# Designing a nanobody against O-acetyl-ADP-ribose deacetylase

An exposed β-strand edge poses a twofold chemical problem. Its backbone offers hydrogen bonds to any well-aligned partner strand, but that partner must also fit its side chains to the surroundings, here a mixture of nonpolar helix surfaces and charged groups. Our target is O-acetyl-ADP-ribose deacetylase from the Klebsiella/Raoultella group, and our binder is a nanobody. All structures and binding effects described here are computed rather than measured.

Target sequence: MGRSGTAAIARRLKLLADAYKNSLQLAAANSYRSIAFPAISTGVYGYPKQAAAEIAVRTVNAFLTRYNPLERVCFVCFDAETAEIYHRLLQAQ

Starting nanobody: QVQLVESGGGLVQPGGSLRLSCAASGFTFRRKRMSWVRQAPGEGFEWVSSITPDGRTKDGDSAKGRFTTSRDDAKNTLYLQMSNLQPEDTGVYYCATGYRYGRIFLMSSWGQGTQVTVSS

Co-folded model of the target and the binder:
């Protein structure tokens, strides 16, 4: 039970990181200058909000340190708790 | 509490025009970057435009040349003048504000949106 739950969370977090990477790569390959991501996808509901936000910010930052045409990546937050989590993570950089 | 209320959406024929408004309260509007974002059914969010406190605008790929973003700080209101609308512009248009971290934008406050439908 606990091991299965922990392994499932880790797998979903890796899938989340890959989804961000793939979306960013696709946008850059098609010469899009901006892309927006919802920040509440953790609500369906195997992701801890903090861990999901850490993955999102880390993945986007890593992508943006490399060559690419993206000028803007937007995180769209629909609640104050999620917004505060992202705000703190982004300020720490 | 931040409140953002969009209005001005509706049904319009291709080639038509609409002016969207966003009434803001609960924060110092004149000091905040404001944005328009839209979402078509079943699709992701698309950034439409942003305007800085001093009135400088940047337009997203789809809006360039057709949409004009402006603000009236005395009325705490953000505007989007849309012209030459096409079916691809159909969607819910949201007024948003938040924070900028280099190339990352955190849109932390949103309105409920106003529906724009372009159809003949």
């Amino acid at each position: 039970m606990g091991r299965s739950g922990t392994a499932a969370i880790a797998r979903r977090l890796k899938l989340l990181a890959d989804a961000y990477k793939n979306s960013l790569q696709l946008a850059a390959a098609n010469s899009y200058r901006s892309i927006a991501f919802p920040a509440i996808s953790t609500g369906v509901y195997g992701y801890p909000k903090q861990a999901a936000a850490e993955i999102a910010v880390r993945t986007v930052n890593a992508f943006l340190t490399r060559y690419n045409p993206l000028e803007r990546v937007c995180f769209v937050c629909f609640d104050a708790e999620t917004a505060e989590i992202y705000h703190r993570l982004l300020q720490a950089q | 509490q931040v409140q953002l209320v969009e209005s001005g959406g509706g049904l319009v024929q291709p080639g038509g025009s609409l002016r969207l408004s966003c009434a803001a309260s609960g924060f110092t509007f004149r000091r905040k970057r404001m944005s328009w974002v839209r979402q078509a059914p079943g699709e992701g969010f698309e950034w439409v435009s942003s305007i800085t406190p001093d009135g400088r605008t940047k337009d997203g790929d789809s809006a360039k040349g057709r949409f004009t973003t402006s603000r009236d700080d005395a009325k705490n209101t953000l505007y989007l003048q849309m012209s030459n609308l096409q079916p691809e512009d159909t969607g819910v248009y949201y007024c948003a504000t938040g924070y900028r971290y280099g190339r990352i934008f955190l849109m932390s406050s949103w309105g409920q949106g106003t529906q724009v439908t372009v159809s003949s």

Numbering runs sequentially along each chain and follows no antibody scheme. In the starting model, CDR3 residues Arg103, Phe105 and Met107 pair their backbones with the target strand at Val73, Phe75 and Cys77. Between them, binder Ile104 and Leu106 face the target's helices, while CDR2 lies near target Arg33 and Arg72.

Each variant is built on the best design so far, called the reference, and compared with it.

## 1. F105S

With F105S in place, predicted binding stays level. Like phenylalanine, binder Ser105 touches target Arg72 and Cys74 and pairs with the strand. It adds a hydrogen bond to Arg72, while binder Trp47 and Arg100 gain contacts with Cys74 and Arg72, respectively. These gains may offset the missing ring. The starting design remains the reference.

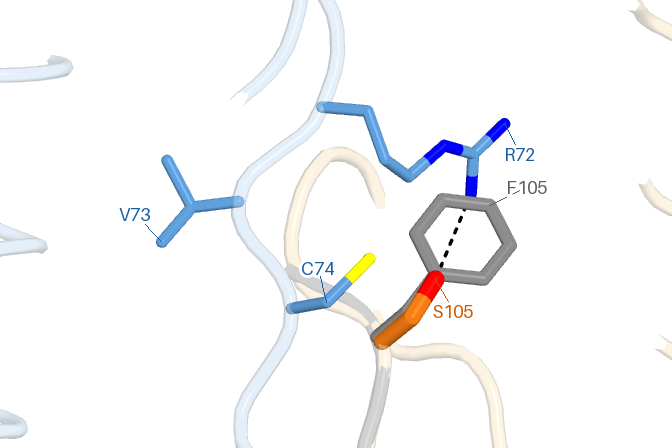
F105S beside target Arg72, Val73 and Cys74, with the old side chain gray, the new one orange and target residues blue. Dashes in these pictures mark polar contacts in a single prediction; only those that persist from model to model count as bonds in the text.

## 2. R100L and M107I

Swap in R100L and M107I, and the nanobody is predicted to bind more strongly. Binder Arg100 has no steady partner, whereas Leu100 rests against target Arg72. Ile107 keeps the strand pairing and the contact with target Val76 but gives up Cys74, which binder Trp47 now touches.

Removing a positive charge near Arg72 may help, as may isoleucine's preference for strands, but we cannot divide the credit. Both mutations enter the reference.

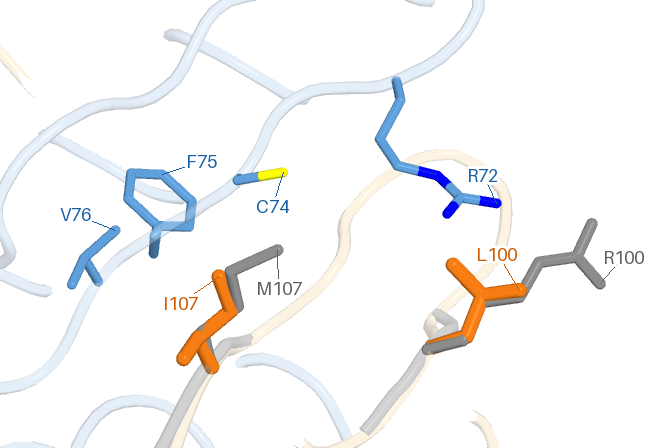
R100L and M107I with target Arg72, Cys74, Phe75 and Val76.

## 3. D59F and I107V

As for D59F with I107V, the modelled nanobody binds worse. In CDR2, Asp59 has a backbone hydrogen bond with target Arg33, while Phe59 finds no lasting contact. Binder Val107 retains the strand pairing and still touches target Val76. The cost could lie in the lost bond, the lost negative charge or the smaller side chain at 107. Neither mutation is kept.

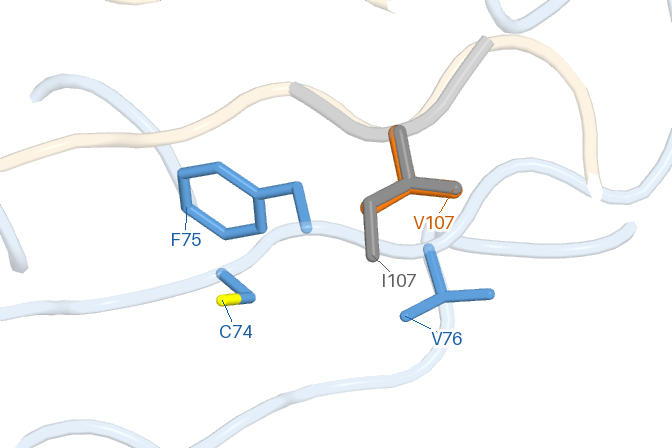
I107V beside target Cys74, Phe75 and Val76.

## 4. Y101M

With Y101M in place, computed binding is about the same. In CDR3, Tyr101 hydrogen-bonds to target His87 and lies against Leu90 and Gln91 on the same helix. Methionine loses that bond but packs against His87 and Leu90, suggesting that flexible nonpolar contact can serve instead. The reference keeps tyrosine.

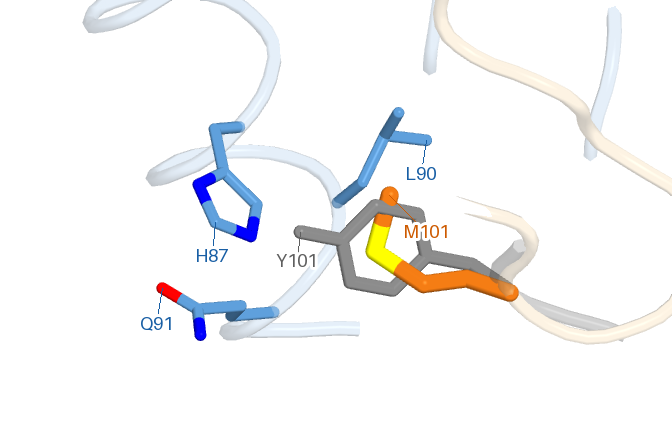
Y101M beside target His87, Leu90 and Gln91.

## 5. F105A and L106V

Swap in F105A and L106V, and the nanobody is expected to bind much like the reference. Binder Ala105 keeps its backbone bonds and its contact with target Cys74 but no longer reaches Arg72. Binder Leu106 touches target Cys77, Tyr86, His87 and Leu90, whereas valine reaches only Tyr86. The contacts do not explain why this loss of packing is tolerated. The reference is unchanged.

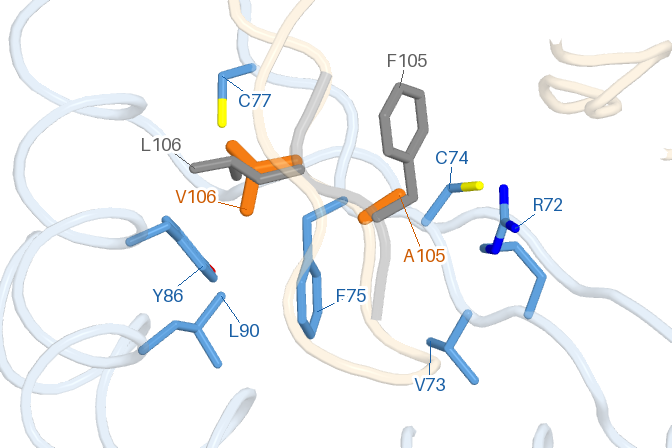
F105A and L106V among target residues including Arg72, Cys74, Cys77, Tyr86 and Leu90.

## 6. L100H

As for L100H, the nanobody is predicted to bind about as well as before. Histidine replaces leucine's packing against target Arg72 with a hydrogen bond, and binder Lys58 loses a salt bridge to target Glu71. Histidine is mostly uncharged at neutral pH, so position 100 may accept either polar or nonpolar neutral groups. Leu100 stays.

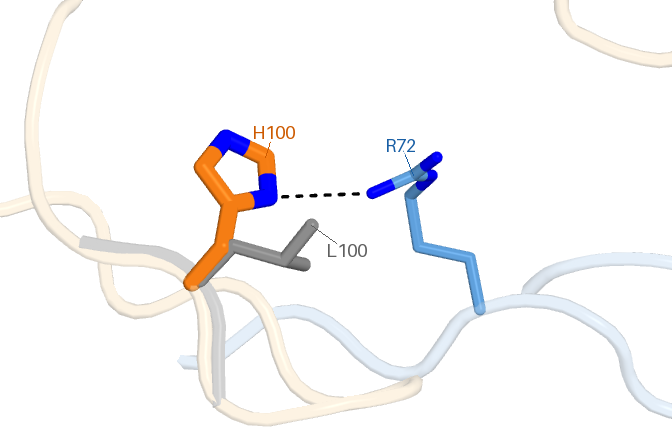
L100H beside target Arg72.

## 7. R103V

With R103V in place, modelled binding holds level. Binder Arg103 donates hydrogen bonds to the backbone of target Leu64 and Leu70. Valine cannot, but it preserves the packing against target Leu64 and Glu71 and the pairing with Val73. Arginine's extra bonds may only just repay the cost of ordering and desolvating a long, charged side chain. Arg103 stays.

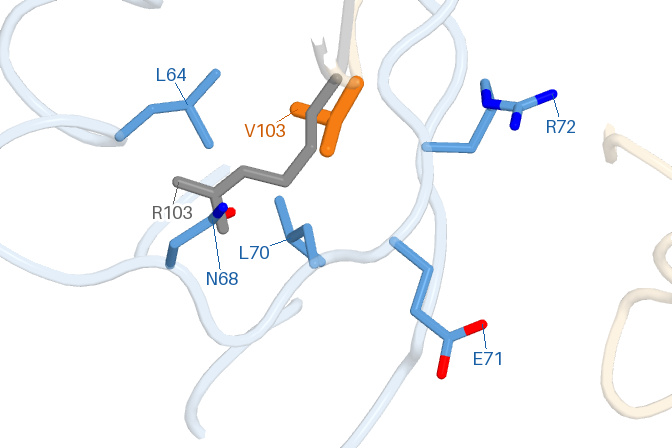
R103V among target Leu64, Asn68, Leu70, Glu71 and Arg72.

## 8. L106T

Swap in L106T and the prediction is a weaker binder. Leucine's packing against target Cys77, Tyr86, His87 and Leu90 gives way to glancing contacts with Phe75, Tyr86 and Leu90. Target Cys74 also trades binder Trp47 for Ile107.

Similarly sized valine is tolerated in variant 5, albeit alongside F105A, so the trouble may be threonine's hydroxyl in a largely nonpolar pocket. Leu106 is retained.

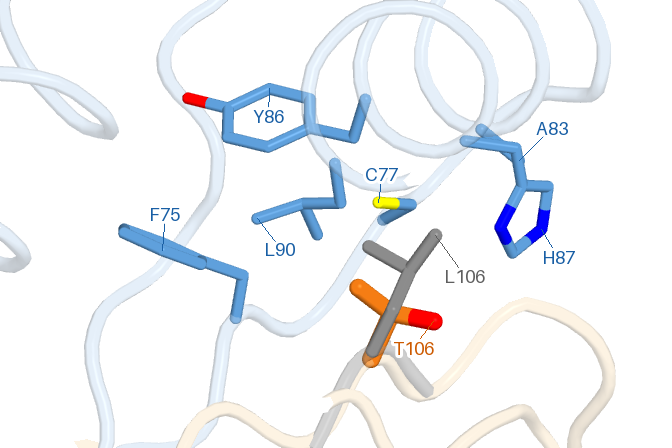
L106T among target Phe75, Cys77, Ala83, Tyr86, His87 and Leu90.

## 9. K58E

As for K58E, the computed result is better binding. In CDR2, Lys58 forms a salt bridge with target Glu71 but also sits near the positive Arg72. Glutamate gives up Glu71 and bridges to Arg72, which also gains a hydrogen bond with the backbone of binder Gly102. Turning a repulsion into an attraction is the likely benefit. Glu58 joins the reference.

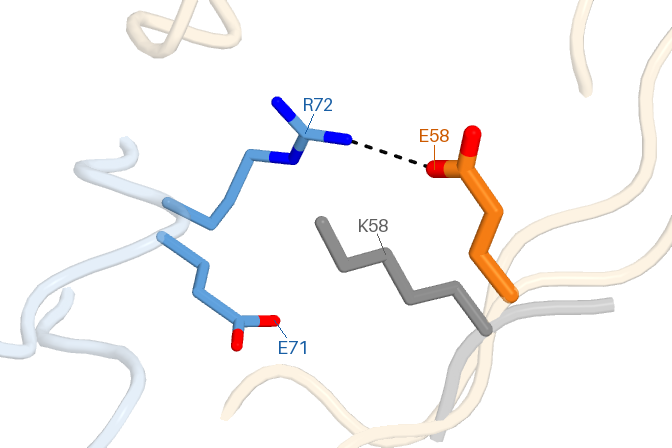
K58E beside target Glu71 and Arg72.

## 10. L106W

With L106W in place, predicted binding falls. Tryptophan still touches target Tyr86, His87 and Leu90 but loses Cys77. Binder Tyr101 abandons its hydrogen bond to target His87 and its contact with Leu90, engaging Gln93 instead, and target Cys74 again trades binder Trp47 for Ile107. The large indole seems to fit only by disturbing its neighbors. The reference keeps leucine.

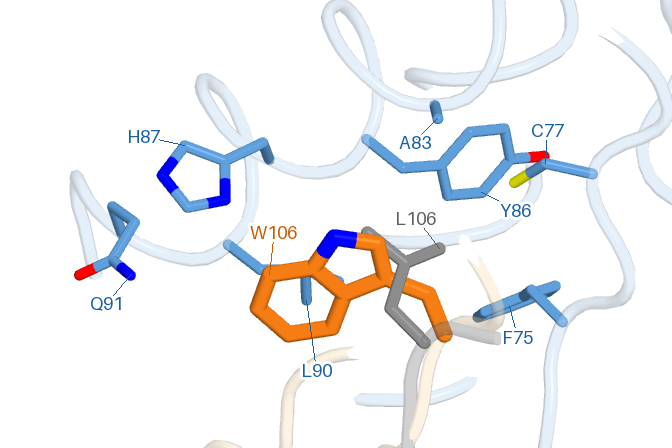
L106W among target residues including Cys77, Tyr86, His87 and Leu90.

## 11. F105L

Swap in F105L and the model gives a stronger binder. Leucine has the same partners as phenylalanine, touching target Arg72 and Cys74 and pairing with Val73 and Phe75. Binder Gly102 loses its bond to Arg72. Leucine may fit more comfortably, but the contacts alone do not explain the gain. Leu105 is carried forward.

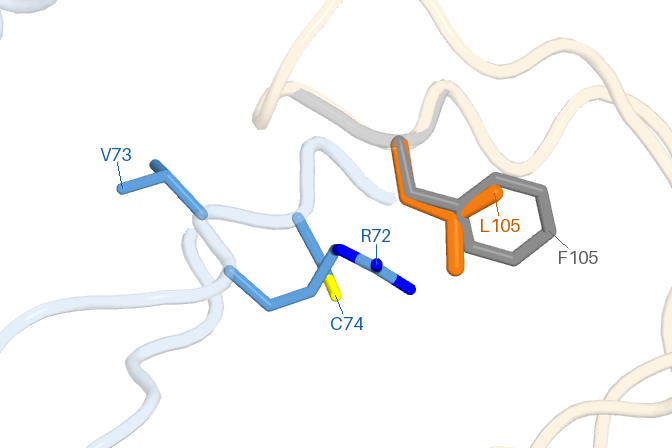
F105L beside target Arg72, Val73 and Cys74.

## 12. E58Y and I107M

As for E58Y with I107M, the nanobody is predicted to bind far worse. Binder Tyr58 loses the salt bridge to target Arg72 and finds no steady replacement. Met107 keeps the strand pairing and touches target Cys74 as well as Val76. Variant 9 makes the lost charge a natural suspect, although restoring methionine also undoes part of variant 2. Both mutations are dropped.

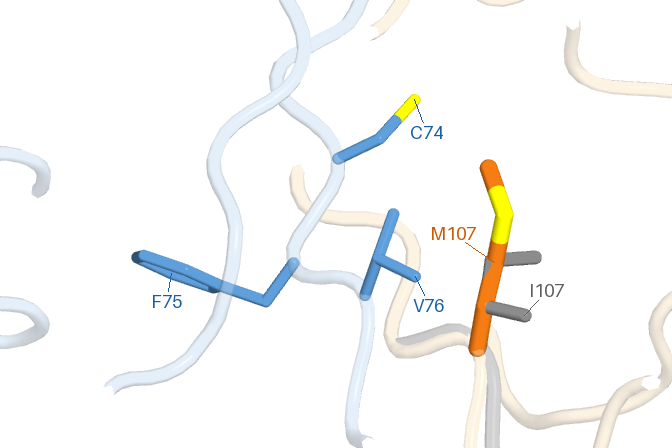
I107M beside target Cys74, Phe75 and Val76.

## 13. E58D and L105E

With E58D and L105E in place, expected binding stays level. Binder Asp58 maintains the salt bridge to target Arg72 and also packs against it. Glu105 keeps leucine's contacts and adds its own bridge to that arginine. A second acid sharing one positive charge may add little, or the mutations may offset each other. The reference stands.

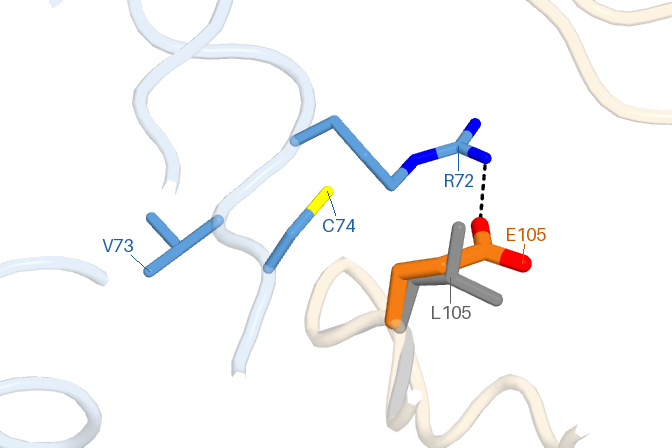
L105E beside target Arg72, Val73 and Cys74.

## 14. Y101P

Swap in Y101P and the computed result is a far weaker binder. Proline touches only target Leu90, losing His87 and Gln91. Elsewhere, binder Tyr99 picks up Gln91 and Gly102 bonds to target Arg72.

Methionine also lacks the His87 hydrogen bond and is tolerated, so that loss is an unlikely explanation alone. More plausibly, proline's constrained backbone and short reach disturb the loop's fit. Tyr101 stays.

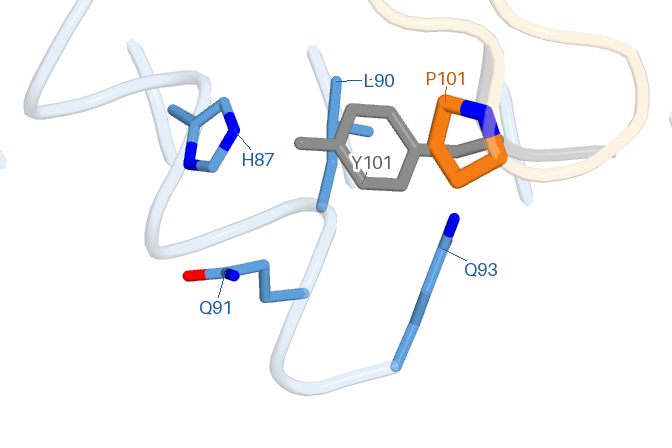
Y101P with target His87, Leu90, Gln91 and Gln93.

## 15. L105V and I107V

As for L105V with I107V, the modelled nanobody binds worse. Both valines preserve the backbone pairing. Binder Val105 still touches target Arg72 and Cys74, while Val107 shifts from target Val76 to Cys74. Shorter side chains may cover the strand less well. I107V also appears in the unfavorable variant 3, but is never tested alone. Neither mutation is kept.

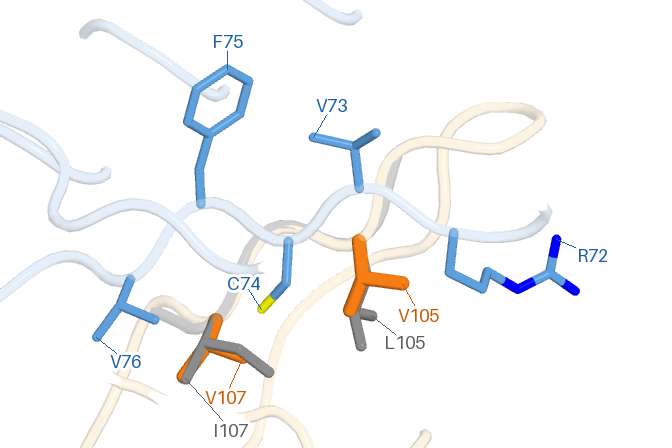
L105V and I107V along the target strand from Arg72 to Val76.

## 16. Y101H

With Y101H in place, predicted binding is about unchanged. Histidine keeps tyrosine's packing against target Leu90 and Gln91 without the hydrogen bond to His87. As with methionine, this suggests that the bond is dispensable when the helix remains covered. The reference keeps Tyr101.

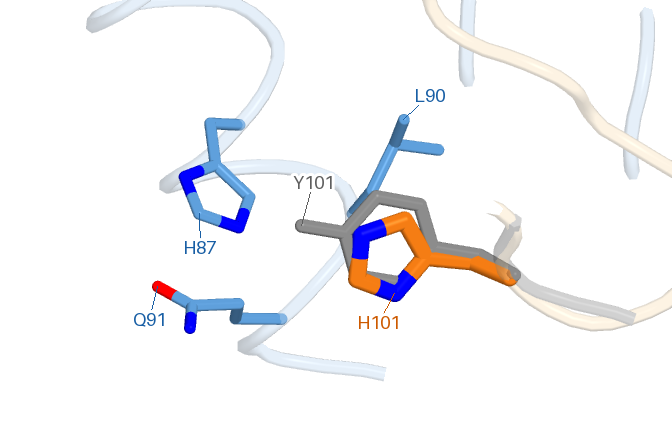
Y101H beside target His87, Leu90 and Gln91.

## What this target wants from a binder

The best design is variant 11, which carries K58E, R100L, F105L and M107I. Its interface is modelled with confidence, and it is predicted to bind far better than the starting nanobody.

Final sequence: QVQLVESGGGLVQPGGSLRLSCAASGFTFRRKRMSWVRQAPGEGFEWVSSITPDGRTEDGDSAKGRFTTSRDDAKNTLYLQMSNLQPEDTGVYYCATGYLYGRILLISSWGQGTQVTVSS

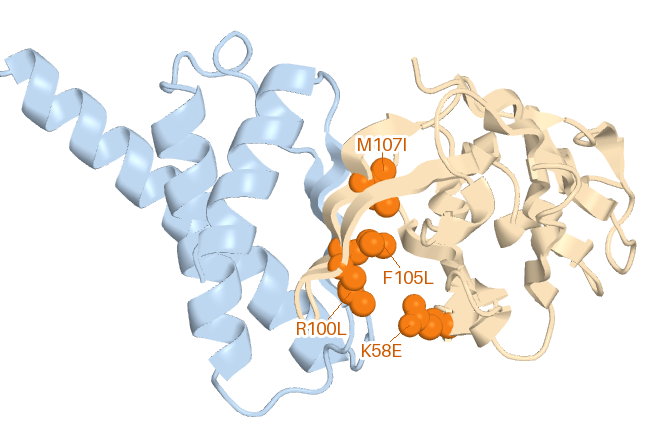
The final complex, with the target pale blue, the binder pale orange and side chains that differ from the start as orange spheres.

The predictions favor a CDR3 that pairs with the target strand through binder positions 103, 105 and 107. Position 103 accepts arginine or valine. Position 105 is fairly tolerant, though leucine improves on phenylalanine. Isoleucine is favored at 107, on evidence from paired mutations only.

Toward the target helix, the models favor a medium-sized nonpolar side chain at binder position 106, and tyrosine, methionine or histidine at 101. Around target Arg72, they favor an acid at binder position 58 and probably a neutral residue at 100. Binder Ile104 and framework residues Phe45, Trp47 and Trp110 supply further packing, and Asp61 bridges to target Arg33, although no variant tests them.

The predictions argue against proline at binder position 101 and against threonine or tryptophan at 106. With less certainty, they also discourage removing the acids at 58 and 59 or shortening both 105 and 107 to valine.